# Redesigning a Minibinder for ADP-Ribose Pyrophosphatase

The target was a bacterial ADP-ribose pyrophosphatase: MHLFEKTIDSEVKYEGKILTVCSDKAELENGAIVSRDVIRHSGGVGVVPVTDEGDVLFVRQFRYPFQKVLMEIPAGKLNPGEDHAEAGRRELQEETGCTCKQFRYMGYMIPTPAYCQEITHMYLATGLEGGKQNLDDDEFLEVVKIPLDKAVEMVMNGEIEDGKTQLALLKAKMILG

The starting design was a helical minibinder of 76 residues: GNPDVDRLKALVERLKKISPKDDPERNARKAKYIAARARLVLEDGEDLTEEDRQELIDIYNESKELLKKYEELLNQ

The site on the target combined acidic loops (Asp52, Glu53, Glu129), a strand bearing Gln102 and Arg104, and a nonpolar patch at the end of a helix (Ile175, Leu176). The binder met it with helices 1 and 2. All structures and binding outcomes here were computed, not measured. Each design was made from, and compared with, the best so far, called the working design.

## Design 1

Binder Arg7 was changed to Tyr and Tyr33 to Phe. Arg7, in helix 1, had formed salt bridges with target Asp52 and Glu129; Tyr33, in helix 2, had rested against target Gly54 and Leu176. These changes appeared to leave predicted affinity lower.

Tyr7 hydrogen-bonded to target Asp52 and touched Lys101, while Phe33 lay against target Val50, Asp52, Thr126 and Leu176. Losing a positive charge between two acidic loops may have outweighed the new packing.

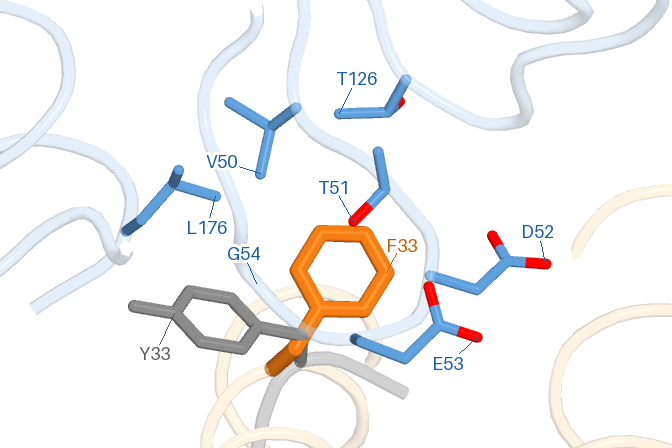
Binder Tyr33 (gray) to Phe (orange), with target residues in blue, including Val50, Asp52 and Leu176. Only one of the repeated predictions is pictured each time, with dashes for its possible hydrogen bonds; the discussion ignores those that don't recur across predictions.

## Design 2

Binder Leu11 was changed to Lys, Lys30 to Tyr and Arg39 to Ile. The old residues had contacted target Asp52, Glu53 and the Ile175 backbone, respectively. Owing to these changes, the modelled complex weakened.

No reliable pose emerged. Possible costs were the charge lost beside target Glu53 and the inability of an isoleucine side chain to donate a hydrogen bond.

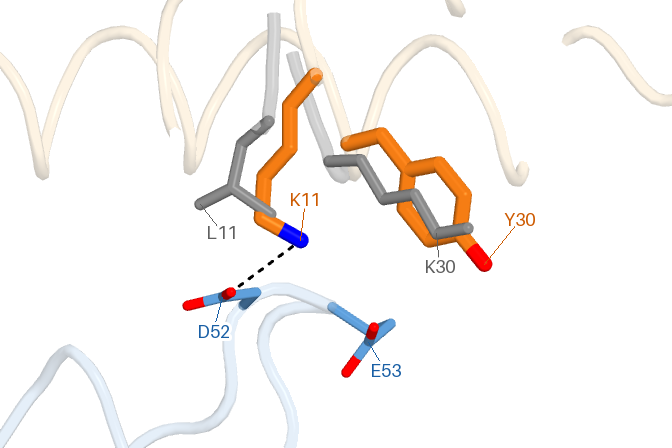
Binder Leu11 to Lys and Lys30 to Tyr, with target Asp52 and Glu53.

## Design 3

The binder changes were Leu11 to Met, Arg29 to Ala and Leu40 to Tyr. Leu11 had touched target Asp52, Arg29 had grazed target Glu53, and Leu40 had leaned on target Ile175. With these changes in place, predicted binding was far weaker than for the working design.

The binder could not be placed with confidence. Tyrosine may have been too bulky for position 40, although its effect was not isolated.

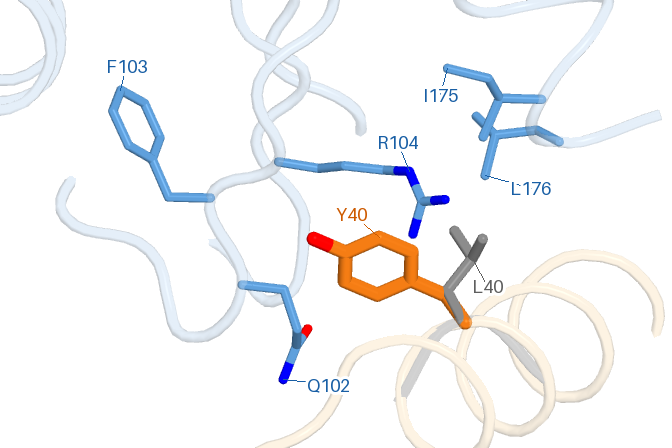
Binder Leu40 to Tyr, overlaid on the earlier pose, with target Arg104 and Ile175.

## Design 4

Along binder helix 2, Lys30 was changed to Tyr, Ala36 to Val and Asp44 to Phe. Their target partners had been Glu53, Leu176 and Arg104. In the prediction, the combination seemed to hurt binding badly.

The pose was uncertain. Phenylalanine could not replace the salt bridge to target Arg104, and a branched valine may have crowded the spot where alanine had fitted.

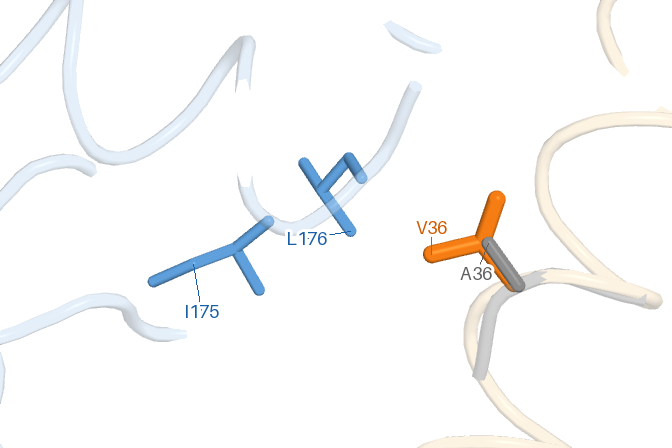
Binder Ala36 to Val, overlaid on the earlier pose, with target Ile175 and Leu176.

## Design 5

Binder Arg7 was changed to Lys, Leu11 to Lys, Tyr33 to Asp and Arg37 to Gln. Tyr33 had touched target Gly54 and Leu176, and the other three had all contacted target Asp52. The computed outcome for engagement of the target was a large loss.

No dependable contacts could be read. Asp33 plausibly did harm by replacing an aromatic ring with a negative charge near an acidic loop.

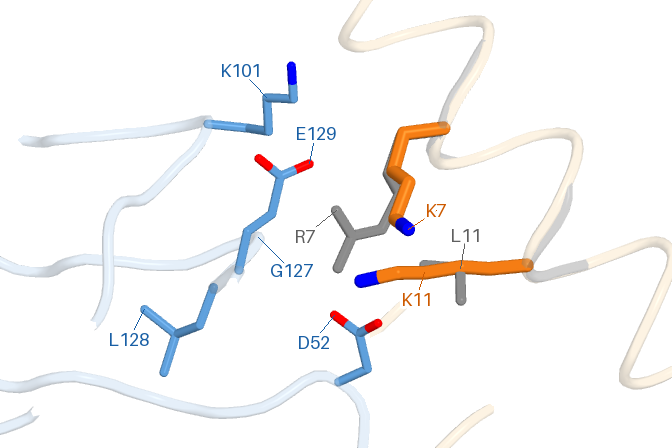
Binder Arg7 to Lys and Leu11 to Lys, overlaid on the earlier pose, with target Asp52 and Glu129.

## Design 6

The binder changes were Arg37 to His, Glu43 to Arg and Asp44 to Leu. Arg37 had paired with target Asp52, and both acids with target Arg104. Judged against the working design, this variant's predicted hold was far looser.

Its placement was unresolved, but target Arg104 would have lost both acidic partners and faced a potentially repulsive arginine.

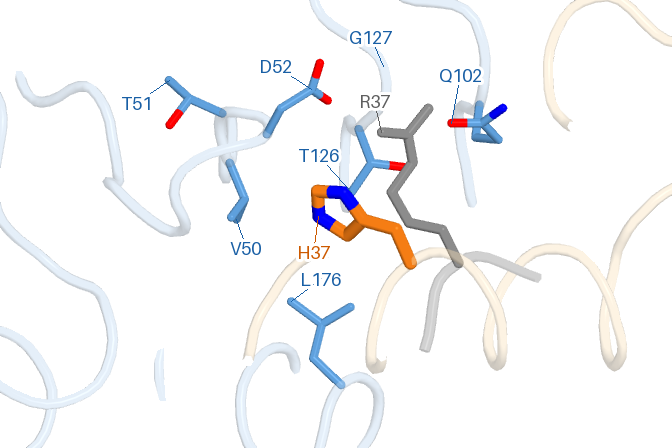
Binder Arg37 to His, with target Asp52, Gln102 and Thr126.

## Design 7

Binder Ala36 was changed to Arg, Arg37 to Ala, Arg39 to Glu and Glu43 to Asp. Their target contacts had included Leu176, Asp52, the Ile175 backbone and Arg104, respectively. The changes appeared to leave predicted affinity much lower.

There was no trustworthy pose. A long, charged Arg36 probably suited the nonpolar patch poorly, and Glu39 lacked the hydrogen-bond donors of an arginine side chain.

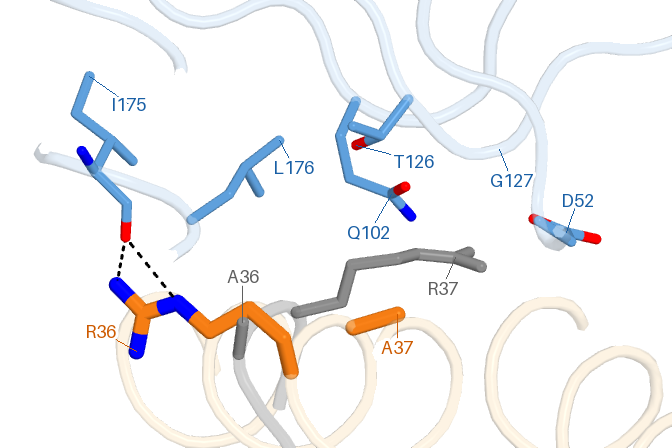
Binder Ala36 to Arg and Arg37 to Ala, with target Asp52, Gln102 and Leu176.

## Design 8

The binder changes were Pro3 to Leu, Lys30 to Arg, Leu40 to Asp and Glu43 to Asp. Pro3 had made no lasting contact; the others had met target Glu53, Ile175 and Arg104. Owing to this set, the modelled complex weakened greatly.

The binding geometry was left in doubt. One likely penalty was putting a carboxylate where leucine had covered the nonpolar target Ile175.

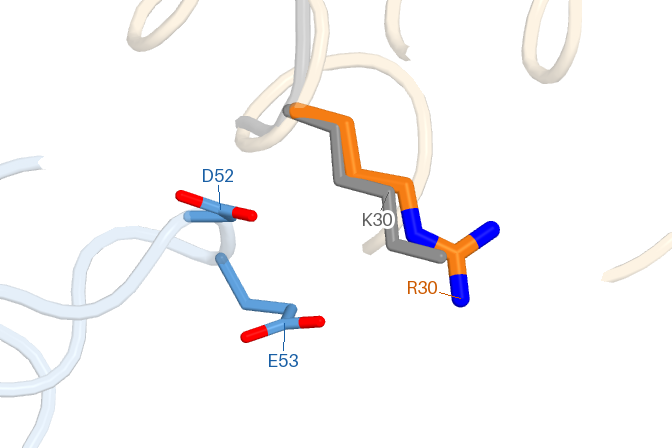
Binder Lys30 to Arg, overlaid on the earlier pose, with target Asp52 and Glu53.

## Design 9

Binder Arg14 was changed to Lys and Lys30 to Arg. Arg14, in helix 1, had lacked a steady partner, while Lys30 had rested on target Glu53. With this pair in place, predicted binding was stronger, and the variant became the working design.

Arg30 kept that contact and added a salt bridge to target Glu53, whereas Lys14 stayed unengaged. The broad guanidinium group of Arg30 was the likelier cause, though neither change was tested alone.

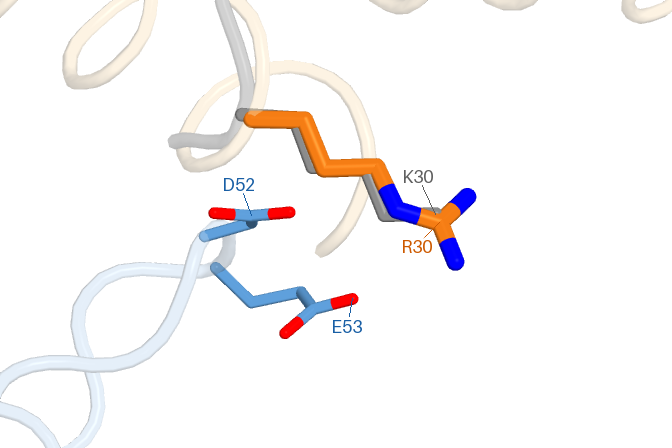
Binder Lys30 to Arg, with target Asp52 and Glu53.

## Design 10

The binder changes were Tyr33 to Phe, Asp44 to Glu and Leu74 to Gln. Tyr33 had touched target Glu53, Gly54 and Leu176, Asp44 had paired with target Arg104, and Leu74 lay outside the interface in helix 3. In the prediction, these changes seemed to hurt binding.

Phe33 spread onto target Val50, Thr51, Asp52 and Thr126. Glu44 kept its salt bridge, but binder Glu43 lost its own. Both designs containing Phe33 had fallen behind, suggesting some value in the tyrosine hydroxyl.

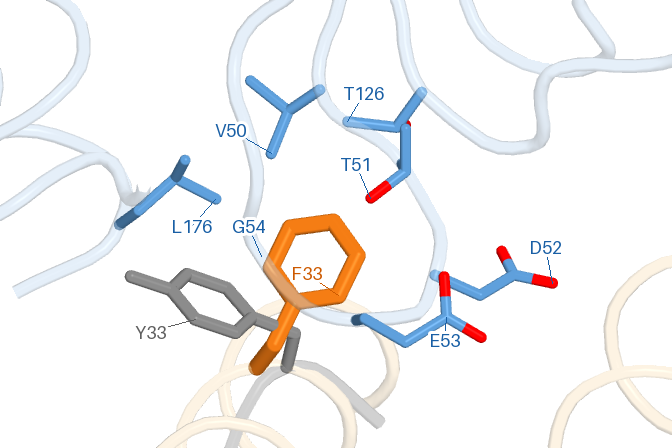
Binder Tyr33 to Phe, with target Val50, Gly54, Thr126 and Leu176.

## Design 11

Binder Ile18, in helix 1, was changed to Asp, and Glu71, in helix 3, to Lys. Neither had consistently touched the target. The computed outcome for engagement was essentially no change, and the working design was retained.

The new side chains also stayed out of the interface, which probably explained their tolerance.

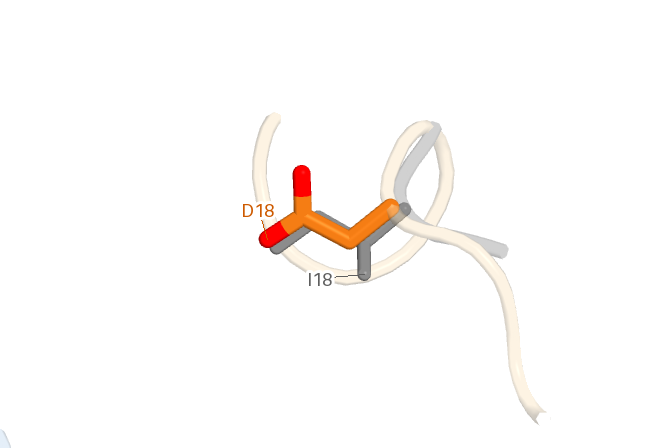
Binder Ile18 to Asp, with no target residue near enough to be drawn.

## Design 12

Binder Leu11, which lay against target Asp52, was changed to Met, and binder Asp44, paired with target Arg104, to Glu. Judged against the working design, the predicted hold was far looser.

Met11 still touched target Asp52, and Glu44 kept the salt bridge while also lying along target Arg104. These contacts did not explain the loss.

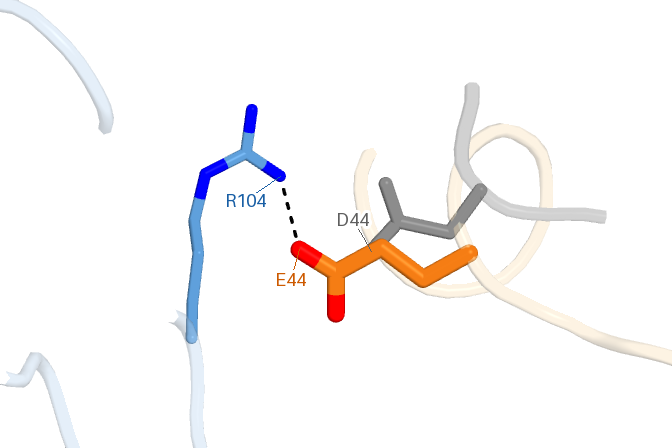
Binder Asp44 to Glu, with target Arg104.

## Design 13

The binder changes were Asp4 to Ala, Leu11 to Met, Arg37 to Leu and Asp44 to Glu. Asp4 had grazed target Lys101 and Gln102, while Leu11 and Asp44 had met target Asp52 and Arg104. Arg37 had bridged to target Asp52, hydrogen-bonded to Gln102 and touched Thr126. Together the changes appeared to leave predicted affinity higher, and all were carried forward.

The pose shifted. Leu37 only brushed target Arg104 and Leu176, but binder Tyr33 gained packing against target Val50 and Asp52, and binder Arg29 reached target Pro147. Met11 and Glu44 kept their partners, while binder Glu43 lost its salt bridge and Lys32 its hydrogen bond to the target backbone.

Only Ala4 and Leu37 distinguished this variant from design 12, so one or both reversed the result. Perhaps removing the long arginine let helix 2 settle differently.

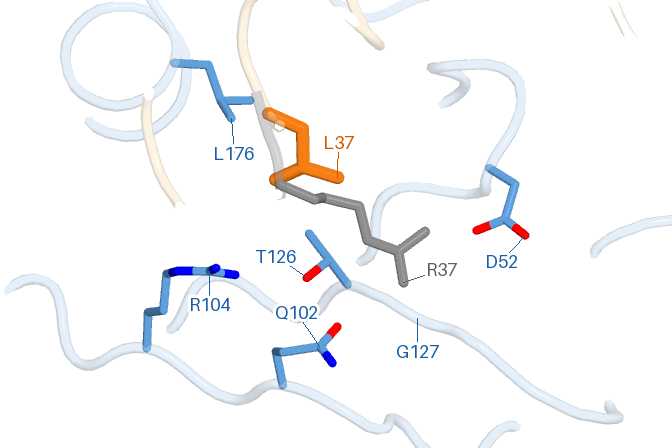
Binder Arg37 to Leu, with target Asp52, Gln102, Arg104 and Leu176.

## Design 14

Binder Met11 was changed back to Leu, and Arg26 to Ala. Met11 had touched target Asp52, and Arg26, in helix 2, had formed a salt bridge with target Asp55. In the prediction, the pair seemed to hurt binding severely.

Leu11 kept its contact, but Ala26 had none. Binder Tyr33 left target Val50 and Asp52 and met target Leu148. The lost salt bridge and rearranged packing may both have contributed.

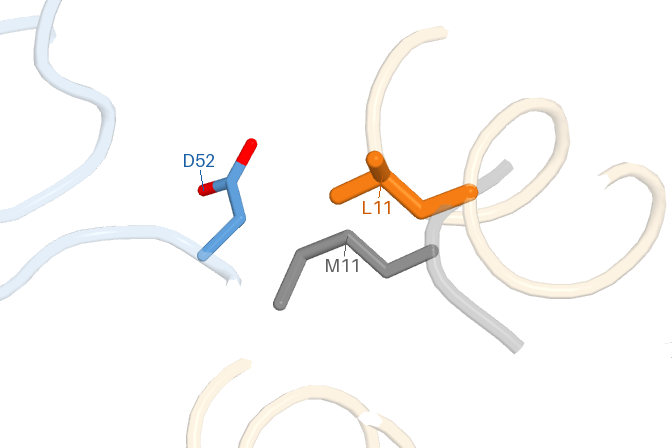
Binder Met11 to Leu, with target Asp52.

## Design 15

The binder changes were Arg7 to Leu, Arg30 to Lys and Glu44 to Asn. Arg7 had bridged target Asp52 and Glu129, Arg30 had touched target Glu53, and Glu44 had paired with target Arg104. With these changes in place, predicted binding was far weaker than for the working design.

No convincing pose was found. Neutral residues at positions 7 and 44 would have removed salt bridges in separate parts of the site, a plausible cause.

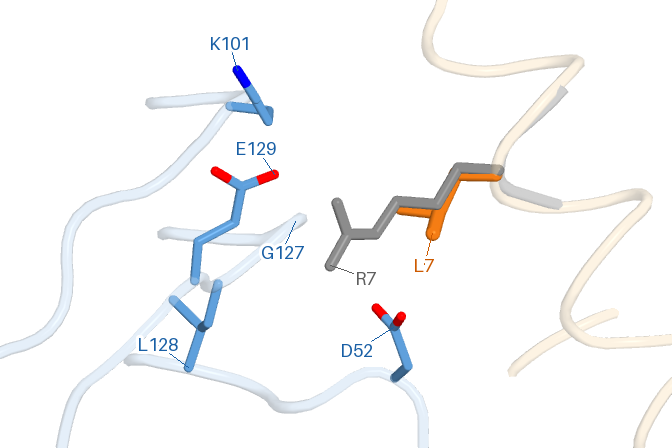
Binder Arg7 to Leu, overlaid on the earlier pose, with target Asp52, Leu128 and Glu129.

## Design 16

Binder Lys32 was changed to Ala and Arg39 to Lys. Lys32 had paired with target Asp149 while sitting near the like-charged target Lys173; Arg39 had skimmed target Leu176 and Gly177. The computed outcome for engagement was a large loss.

The new contacts could not be assigned. The Lys32 salt bridge may have been worth more than the nearby repulsion cost, and Lys39 may have matched backbone carbonyls less well than arginine.

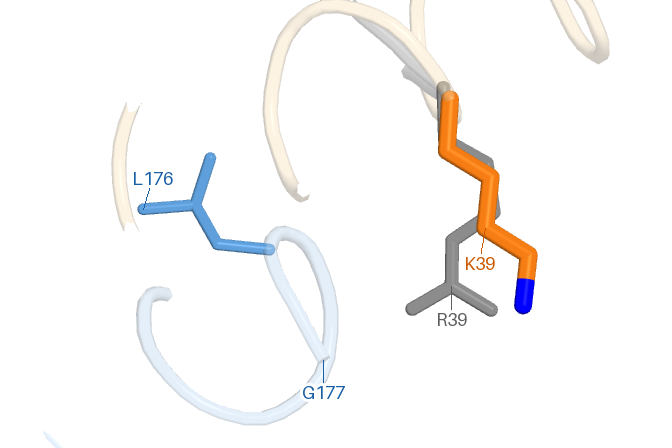
Binder Arg39 to Lys, overlaid on the earlier pose, with target Leu176 and Gly177.

## Design 17

The binder changes were Ile18 to Asp, Arg29 to Ile and, in helix 3, Glu62 to Lys. Only Arg29 had made steady contact, against target Pro147. Judged against the working design, the predicted hold was firmer, and the changes were kept.

Ile29 stayed against target Pro147, and binder Arg26 gained a hydrogen bond to the backbone of target Glu53. A compact nonpolar side chain plausibly suited the proline ring, although the other changes could have contributed.

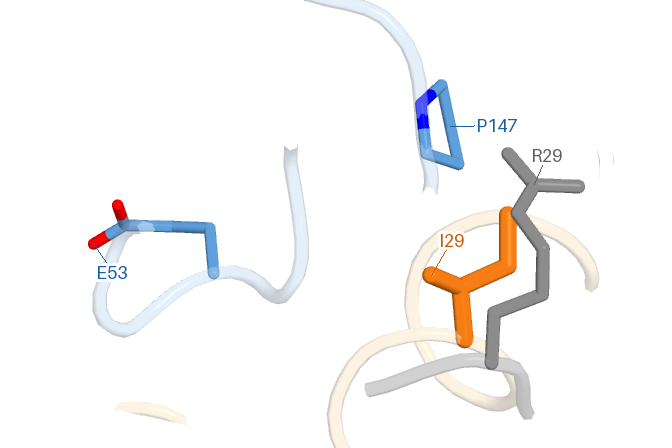
Binder Arg29 to Ile, with target Glu53 and Pro147.

## What the Target Wants

Design 17, which inherited the changes of designs 9 and 13, was the best overall. It had a confidently modelled interface and was predicted to bind far better than the start.

Its sequence was: GNPAVDRLKAMVEKLKKDSPKDDPERNAIRAKYIAALARLVLEEGEDLTEEDRQELIDIYNKSKELLKKYEELLNQ

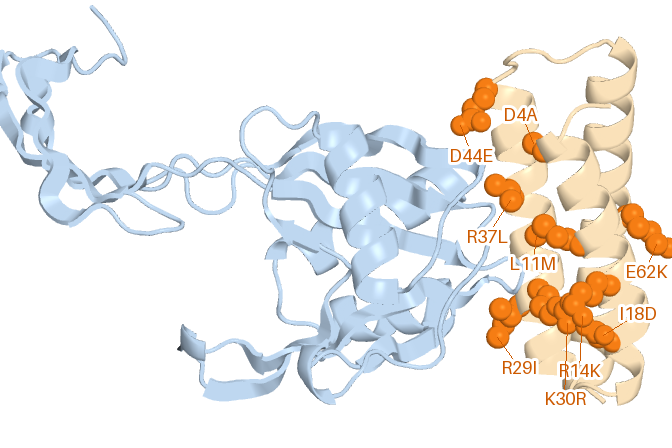
The final complex, with the target pale blue, the binder pale orange and side chains that differ from the start as orange spheres.

The predictions favored positive binder residues facing the target's acids: Arg7 at Asp52 and Glu129, Arg26 at Asp55, Arg30 at Glu53 and Lys32 at Asp149. They also favored an acid at binder position 44, opposite target Arg104, and an arginine at 39 to hydrogen-bond with the backbone of target Ile175 and Leu176.

For packing, the preferred binder kept Tyr33 between the target's acidic loop and Leu176, a small Ala36 against target Leu176 and a nonpolar Leu40 against target Ile175, with Ile29 on target Pro147. Binder Met11 and Glu44 were favored only in the company of Ala4 and Leu37.

Because changes always came in groups, the warnings remained inferences. The predictions argued against neutralizing binder positions 7, 26, 32 or 44, replacing Tyr33, and putting bulk or charge at positions 36 and 40.